Target, a CoA-binding domain-containing protein from Smittium: MSNPSQVAFLSRKVFGVAGASVDVSKYGNRVLKFYKSHNRNVIPINPKEKTIEDLEVVKTVPELVEMANVKYHVEPSQIALSIVTPPRVSEQILHDAAKAGIKQVWMQPGSEPANWQELSLTLGLDSVGGGPCVLMT

Starting design, a 70-residue minibinder: GLSPRQRAILRAAAYRARLVRQYRRQSGFSDAELADIVKDMLANQFADHDDPEELAQEAWNEIAREVLGE

Modelled complex:
Amino acid sequence: MSNPSQVAFLSRKVFGVAGASVDVSKYGNRVLKFYKSHNRNVIPINPKEKTIEDLEVVKTVPELVEMANVKYHVEPSQIALSIVTPPRVSEQILHDAAKAGIKQVWMQPGSEPANWQELSLTLGLDSVGGGPCVLMT
Amino acid sequence: GLSPRQRAILRAAAYRARLVRQYRRQSGFSDAELADIVKDMLANQFADHDDPEELAQEAWNEIAREVLGE
């Protein structure tokens, strides 16, 4: 792991997982479990579920920021966001992250909108995309 | 020849086959775990199609035959 954006991402204090799922066969469930198994502070984001893998779930990026502050006492700059959603949903999440002050995002393979590099630059995000998978770190 | 659906399946399978070979070499994932992960990647890739999970399964079947049946 020598990519500066990956290093910056993994050095954050709280990790959000957009696209977290209760379904153990889903990528979003495996990413969530990765953070749990590495003793990282993780918050699942899902529009419908209340609890995933014994973790309290938030519905939105603003709620992620609120819970990170209340539960872990961190500011948005110390939040890293894993994104495991369809590309159009990921595009909106990038906008929401930037607005909330989150700088570090990692789009898992298959989640990147086509223009993700240009969009990240425009939004001021430090993004990982285009192939790297957090599960391989 | 091939229908647009069949071409999409084959293109996605070819594109992801290298990734699957890399993950298989670099991770401790079982073939079943790789199938779960890669089918989700494919379903997201097919999100604008009418039947993304069916396309993902068909693309995975092509990858598995090429990469895991070796």
């Amino acid at each position: 792991m020598s990519n500066p954006s990956q290093v910056a991402f993994l050095s954050r204090k709280v990790f959000g997982v957009a696209g977290a799922s209760v379904d153990v066969s889903k990528y979003g469930n495996r990413v969530l479990k990765f953070y749990k198994s590495h003793n990282r502070n993780v918050i699942p984001i899902n529009p419908k579920e209340k609890t995933i893998e014994d973790l309290e779930v938030v519905k939105t990026v603003p709620e992620l920021v609120e819970m990170a502050n209340v539960k872990y006492h961190v500011e948005p700059s110390q939040i890293a966001l894993s994104i495991v959603t369809p590309p159009r949903v990921s595009e909106q999440i990038l906008h929401d992250a930037a607005k909330a002050g989150i700088k570090q995002v990692w789009m898992q393979p298959g989640s990147e909108p086509a223009n993700w590099q240009e969009l990240s630059l425009t939004l001021g995000l430090d993004s990982v995309g285009g192939g790297p998978c957090v599960l391989m770190t | 020849g091939l229908s647009p659906r069949q071409r999409a399946i084959l293109r996605a399978a070819a594109y992801r086959a290298r990734l699957v070979r890399q993950y298989r070499r670099q991770s401790g994932f079982s073939d079943a775990e790789l199938a779960d992960i890669v089918k989700d990647m494919l379903a997201n890739q097919f999100a604008d199609h009418d039947d993304p999970e069916e396309l993902a399964q068909e693309a995975w079947n092509e990858i598995a035959r090429e990469v895991l049946g070796e």

The site on the target combines helix residues Y27, R30, P87, R88, L135 and M136 with loops that include S25, V84 to P86, P109 to E112, G130, G131 and C133. The starting binder meets it mainly through helix 2, with help from Y23 on helix 1 and the loop between them. All structures and outcomes here are model predictions, and none has been checked by experiment. Substitutions always refer to the binder, and each mutant is built on and compared with the current lead, initially the starting design.

Loop residue F29 rests on target L135 and M136, while Q45 on helix 2 grazes target G110. What does F29K+Q45H do?

Result: The mutant is predicted to bind better and becomes the lead. K29 keeps both partners, presumably through its hydrocarbon stem, and H45 still only grazes G110. Binder L34 and I37 now reach target M136, and M41 reaches C133. Neither substitution can be credited alone.

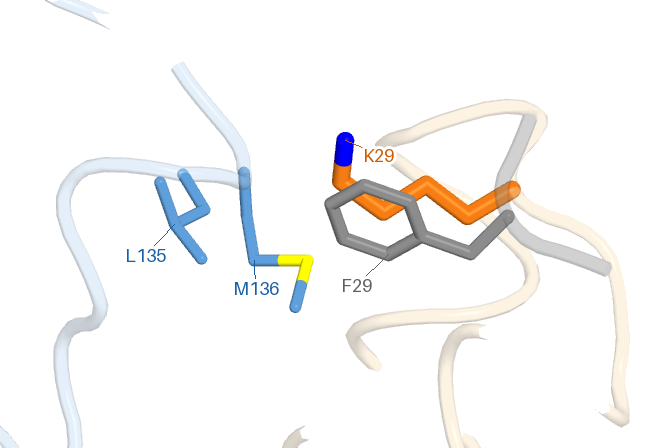
F29K beside target L135 and M136, with the old side chain gray, the new one orange and target residues blue. Each close-up shows one of several predicted models, with close polar atoms joined by dashes; only those that persist from model to model count as bonds in the text.

K29 lies against target L135 and M136, and D36 on helix 2 forms a salt bridge with target R30. How does K29V+D36E fare?

Result: Computed binding goes down sharply, and no reliable pose emerges. Valine may be too short, or glutamate may misplace the charge, but the pair cannot be separated.

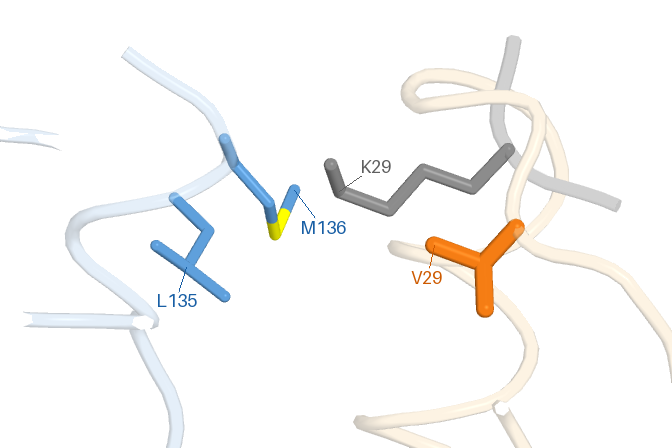
K29V beside target L135 and M136.

A47, in the loop after helix 2, sits against target P86. What follows from A47G?

Result: The score is about level, so the lead stays. Glycine hardly reaches P86, suggesting that the alanine methyl contributes little.

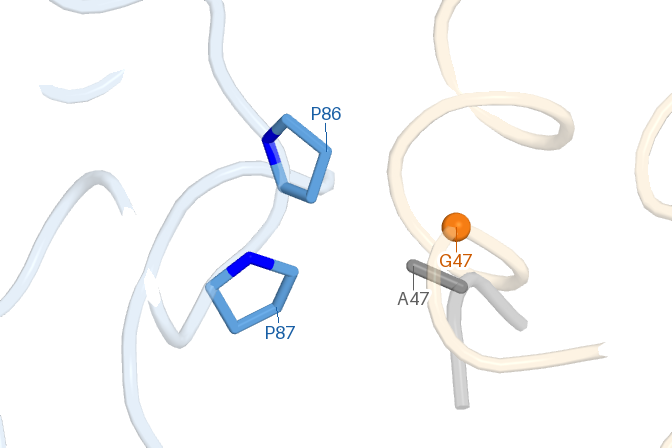
A47G near target P86 and P87.

Y23 hydrogen-bonds to the backbone of target G131 and packs against C133 and M136, while loop residue D48 just brushes target R88. What about Y23R+D48L?

Result: This mutant is far inferior by the score and cannot be placed with confidence. A charge against the target's sulfur-bearing side chains is a plausible cause, though D48L may contribute.

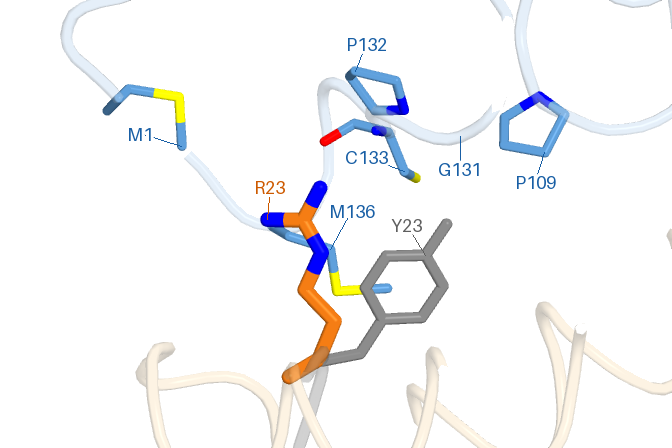
Y23R in an overlay with target G131, P132, C133 and M136.

D40 on helix 2 contacts target K26 and Y27 and hydrogen-bonds to the Y27 backbone. What is the effect of D40A?

Result: It is predicted to bind far better and takes the lead. A40 packs on target Y27 and R30, and binder N44 also reaches Y27, although a few contacts elsewhere lapse. Burying a carboxylate probably cost more than its hydrogen bond repaid, whereas a methyl group fits easily beside the aromatic ring.

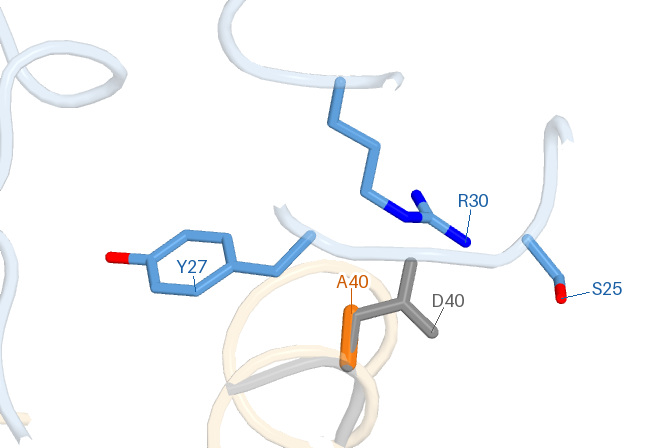
D40A in an overlay with target S25, Y27 and R30.

Y23 still contacts target G131, C133 and M136, and the binder's loop residue S27 also touches M136. How does Y23Q+S27D compare?

Result: The pair is expected to hurt badly, and the model finds no dependable pose. Both substitutions put strongly polar groups by a nonpolar methionine, so either could be responsible.

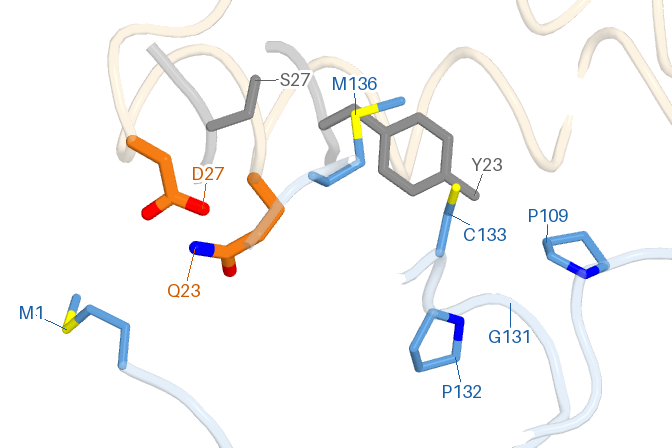
Y23Q+S27D in an overlay with target G131, C133 and M136.

L19 on helix 1 packs against target P109 and G131. What happens with L19H?

Result: Computed binding goes down. H19 stays on G131 and gains a hydrogen bond to the target's G130 backbone, but leaves P109. Leucine's nonpolar fit against the proline seems worth more than that bond.

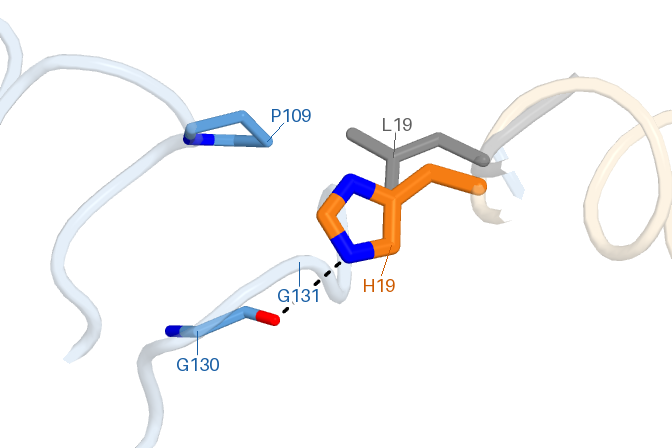
L19H beside target P109, G130 and G131.

I37 on helix 2 sits against target L135 and M136. Does its isomer, in I37L, make a difference?

Result: The mutant is predicted to bind worse. L37 contacts target Y27 instead, while binder S27 loses M136 and K29 loses a hydrogen bond to the L135 backbone. Moving the side chain's branch point apparently loosens this whole corner.

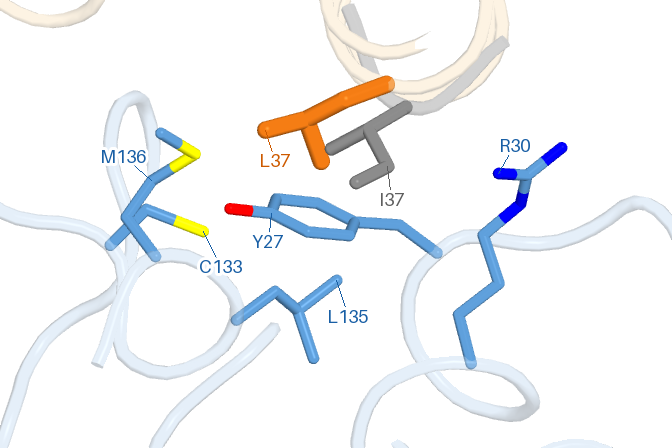
I37L among target Y27, R30, L135 and M136.

L19 covers target P109 and G131, next to Y23 on G131, C133 and M136. What does L19M+Y23W do?

Result: By the score, it is far inferior. M19 retains only G131, and W23 keeps C133 and M136 without the backbone hydrogen bond. These neighbors may crowd each other, but this mutant alone cannot apportion the loss.

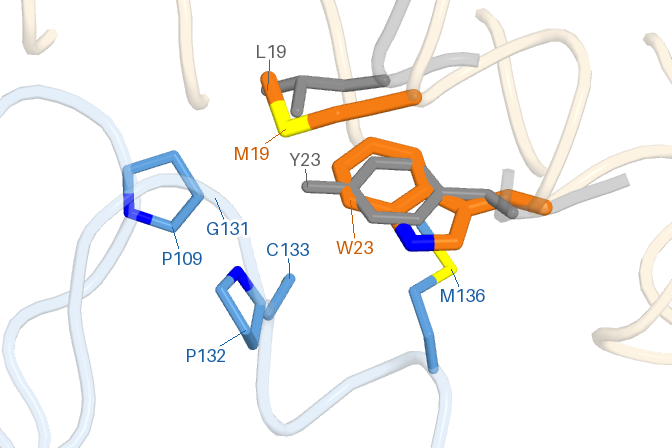
L19M+Y23W beside target P109, G131, C133 and M136.

On helix 2, A40 touches target Y27 and R30, and M41 touches Y27, P109 and C133. How does A40M+M41W fare?

Result: Predicted binding falls steeply, with no trustworthy pose. Enlarging two adjacent residues probably overfills the space around target Y27, though either change might suffice.

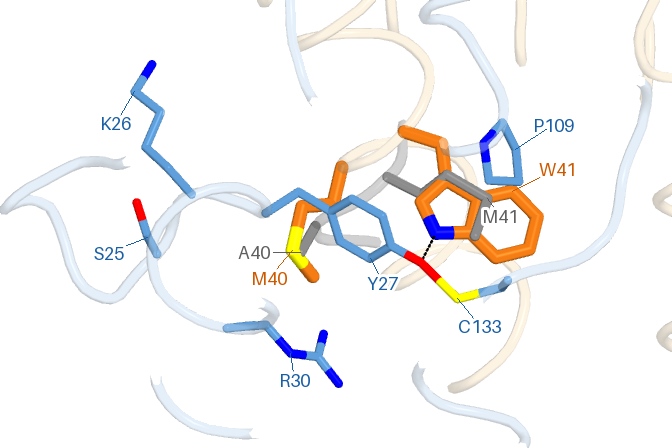
A40M+M41W among target Y27, R30, P109 and C133.

With L19 on target P109 and G131, what does L19M do alone?

Result: It is expected to hurt. Methionine keeps both partners, so the contacts do not explain the loss. Its more flexible, unbranched chain may fit less snugly.

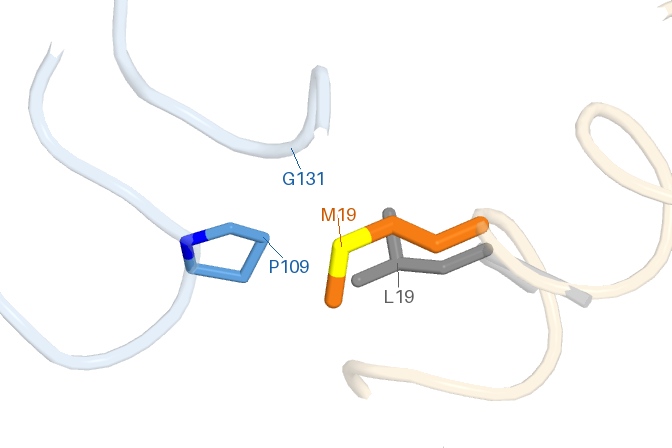
L19M beside target P109 and G131.

And what of Y23W alone, replacing the tyrosine that bonds to target G131 and rests on C133 and M136?

Result: Computed binding drops a long way. W23 keeps C133 and M136 and adds P109, but loses the hydrogen bond. The larger ring may sit awkwardly here, and it could account for much of the loss in L19M+Y23W.

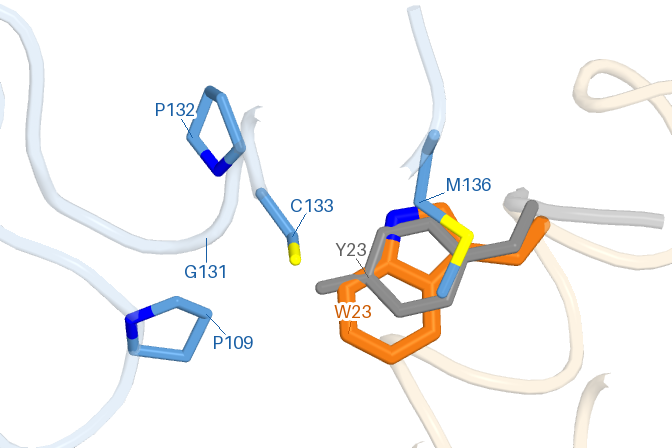
Y23W among target P109, G131, C133 and M136.

Y23 contacts target G131, C133 and M136, and D36 pairs with target R30. What comes of Y23I+D36K?

Result: The mutant is predicted to bind far worse, and its pose is uncertain. Lysine would be expected to repel R30, and isoleucine's branching close to the backbone may fit poorly, but neither effect is isolated.

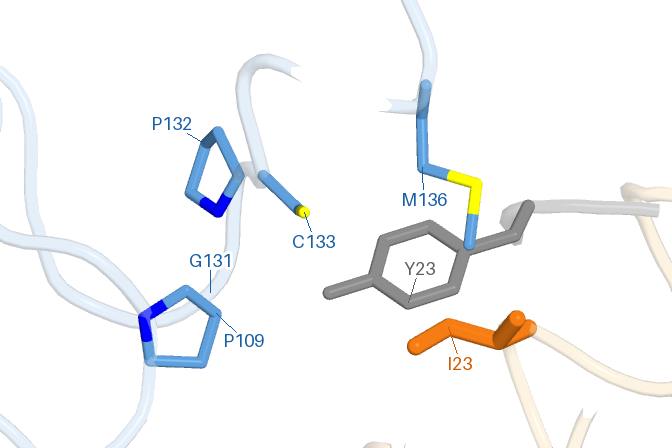
Y23I beside target G131, C133 and M136.

L19 lies on target P109 and G131, while D36 holds its salt bridge to R30. How does L19K+D36N compare?

Result: It is far inferior by the score, again without a convincing pose. Adding charge at a nonpolar contact and removing it from a salt bridge could each be costly.

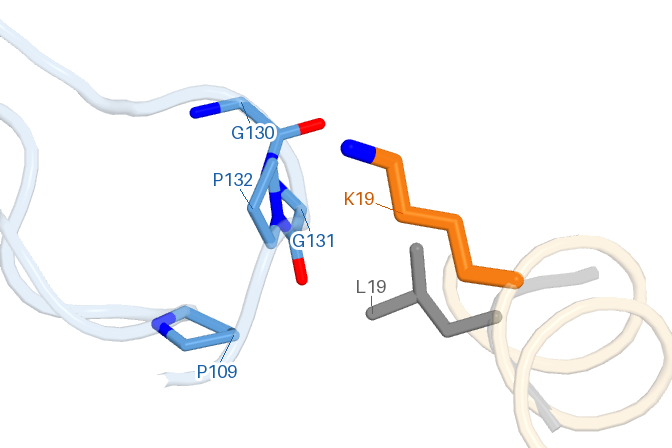
L19K in an overlay with target P109, G130 and G131.

R16 on helix 1 makes only glancing contact with target G110. What is the effect of R16F?

Result: Computed binding goes up, and this mutant becomes the lead. F16 packs on target P109 and G110, whose proline ring and exposed backbone probably suit a flat aromatic side chain. Binder Y15 now rests on target G130 and hydrogen-bonds to E112 and the G131 backbone. In exchange, Y23 leaves target C133, S27 leaves M136, and K29 loses its bond to L135.

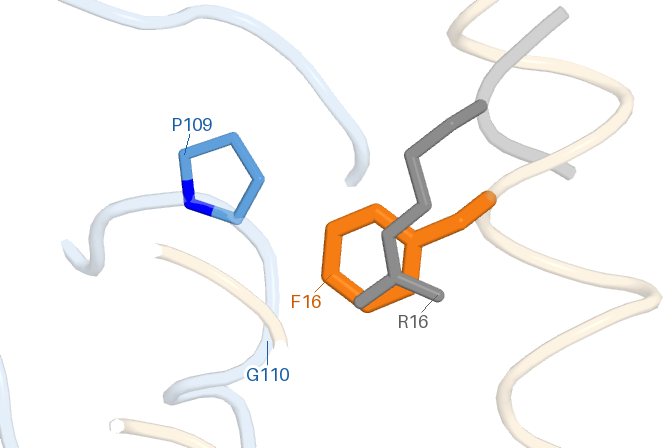
R16F beside target P109 and G110.

A59 on helix 3 has no lasting contact with the target. What does A59S do?

Result: Predicted binding is essentially unchanged, and the lead is kept. Serine makes no steady contact either, as fits a position away from the interface.

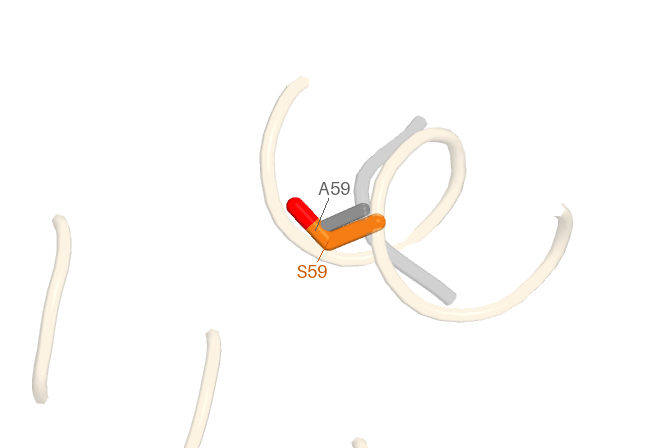
A59S, with no target residue close enough to draw.

In the current lead, Y23 bonds to the backbone of target G131 and packs on M136. What happens with Y23L?

Result: The two are about equal by the score, so tyrosine stays. L23 keeps M136 without the hydrogen bond, and binder Y15 gains target P109. That bond looks dispensable, at least with F16 present, which suggests that tryptophan's problem was its shape or bulk.

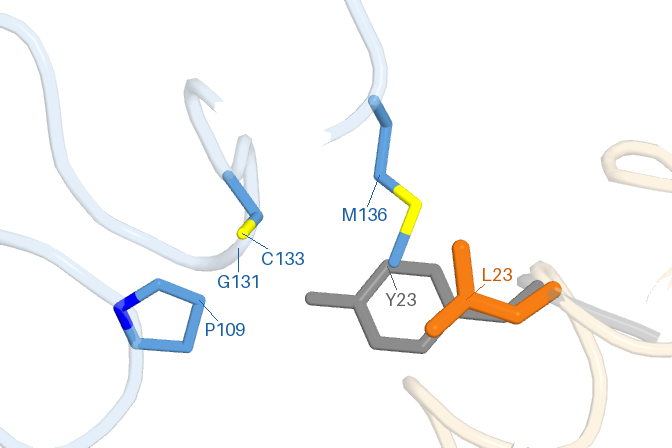
Y23L among target P109, G131, C133 and M136.

Y15 on helix 1 packs on target E112 and G130 and hydrogen-bonds to E112 and the G131 backbone, while K29 touches target M136. How does Y15N+K29Y fare?

Result: The pair is expected to hurt greatly. Y29 keeps M136 and bonds to the target's L135 backbone, but N15 holds no steady contact. Binder F16 also loses target G110, and the D36 salt bridge breaks. Losing the Y15 ring is a likely cause, though K29Y may share the blame.

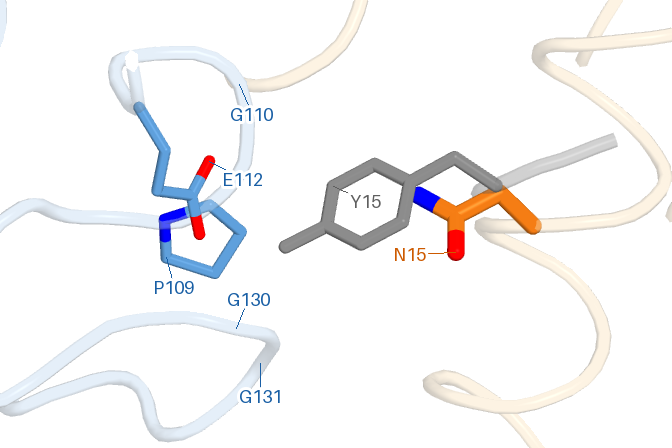
Y15N near target E112, G130 and G131.

What does Y15S do alone to the position that contacts target E112, G130 and G131?

Result: The mutant is predicted to bind worse. S15 makes no steady contact, and binder F16, N44 and H45 lose target G110, T85 and P87, respectively. Serine has a hydroxyl but apparently lacks the reach and packing surface of tyrosine.

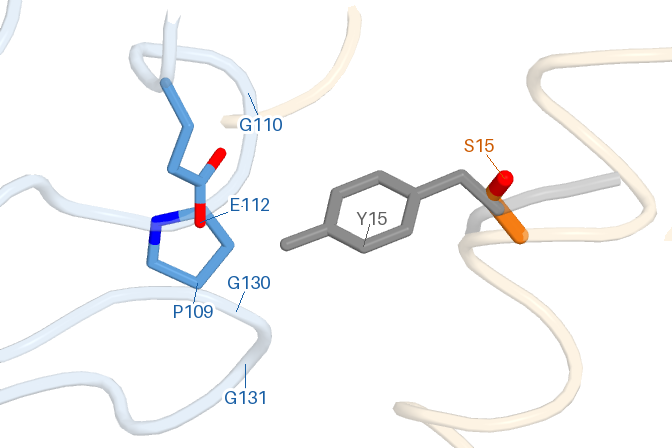
Y15S near target E112, G130 and G131.

The best design overall carries R16F+F29K+D40A+Q45H. It is predicted to bind far better than the starting design, with a confidently modelled interface.

Final design: GLSPRQRAILRAAAYFARLVRQYRRQSGKSDAELADIVKAMLANHFADHDDPEELAQEAWNEIAREVLGE

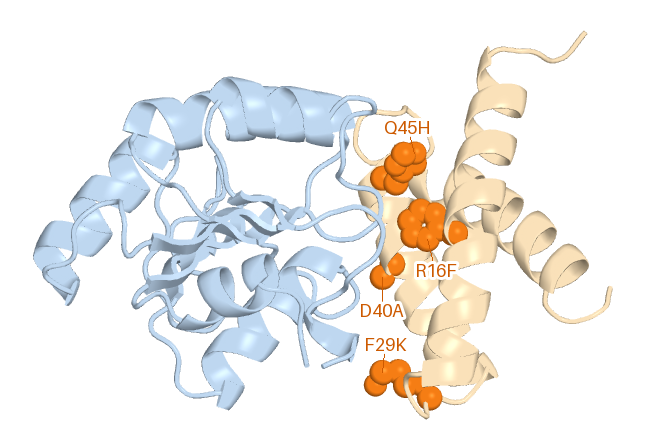
The whole final complex, with the target pale blue, the binder pale orange and the side chains that differ from the start as orange spheres.

On helix 1, the predictions favor aromatic and nonpolar side chains over the target's proline- and glycine-rich loops: tyrosine at 15 to reach E112, G130 and G131, phenylalanine at 16 on P109 and G110, and leucine at 19 on P109 and G131. Position 23 accepts tyrosine or, with F16 present, leucine against target M136, which binder K29 and I37 also cover.

On helix 2, they favor a small, uncharged residue at 40 beside target Y27, where alanine brings a large predicted gain. Next to it, M41 spans target Y27, P109 and C133. Binder N44 hydrogen-bonds to target S111 and the T85 backbone, H45 to the G110 backbone, and D36 pairs with R30, although none of these four binder residues was changed alone.

The predictions disfavor aspartate at 40, serine at 15, histidine or methionine at 19, tryptophan at 23 and leucine at 37. On the weaker evidence of paired substitutions, they also argue against enlarging 40 and 41 together, replacing D36, or placing charged or strongly polar side chains at 19 and 23.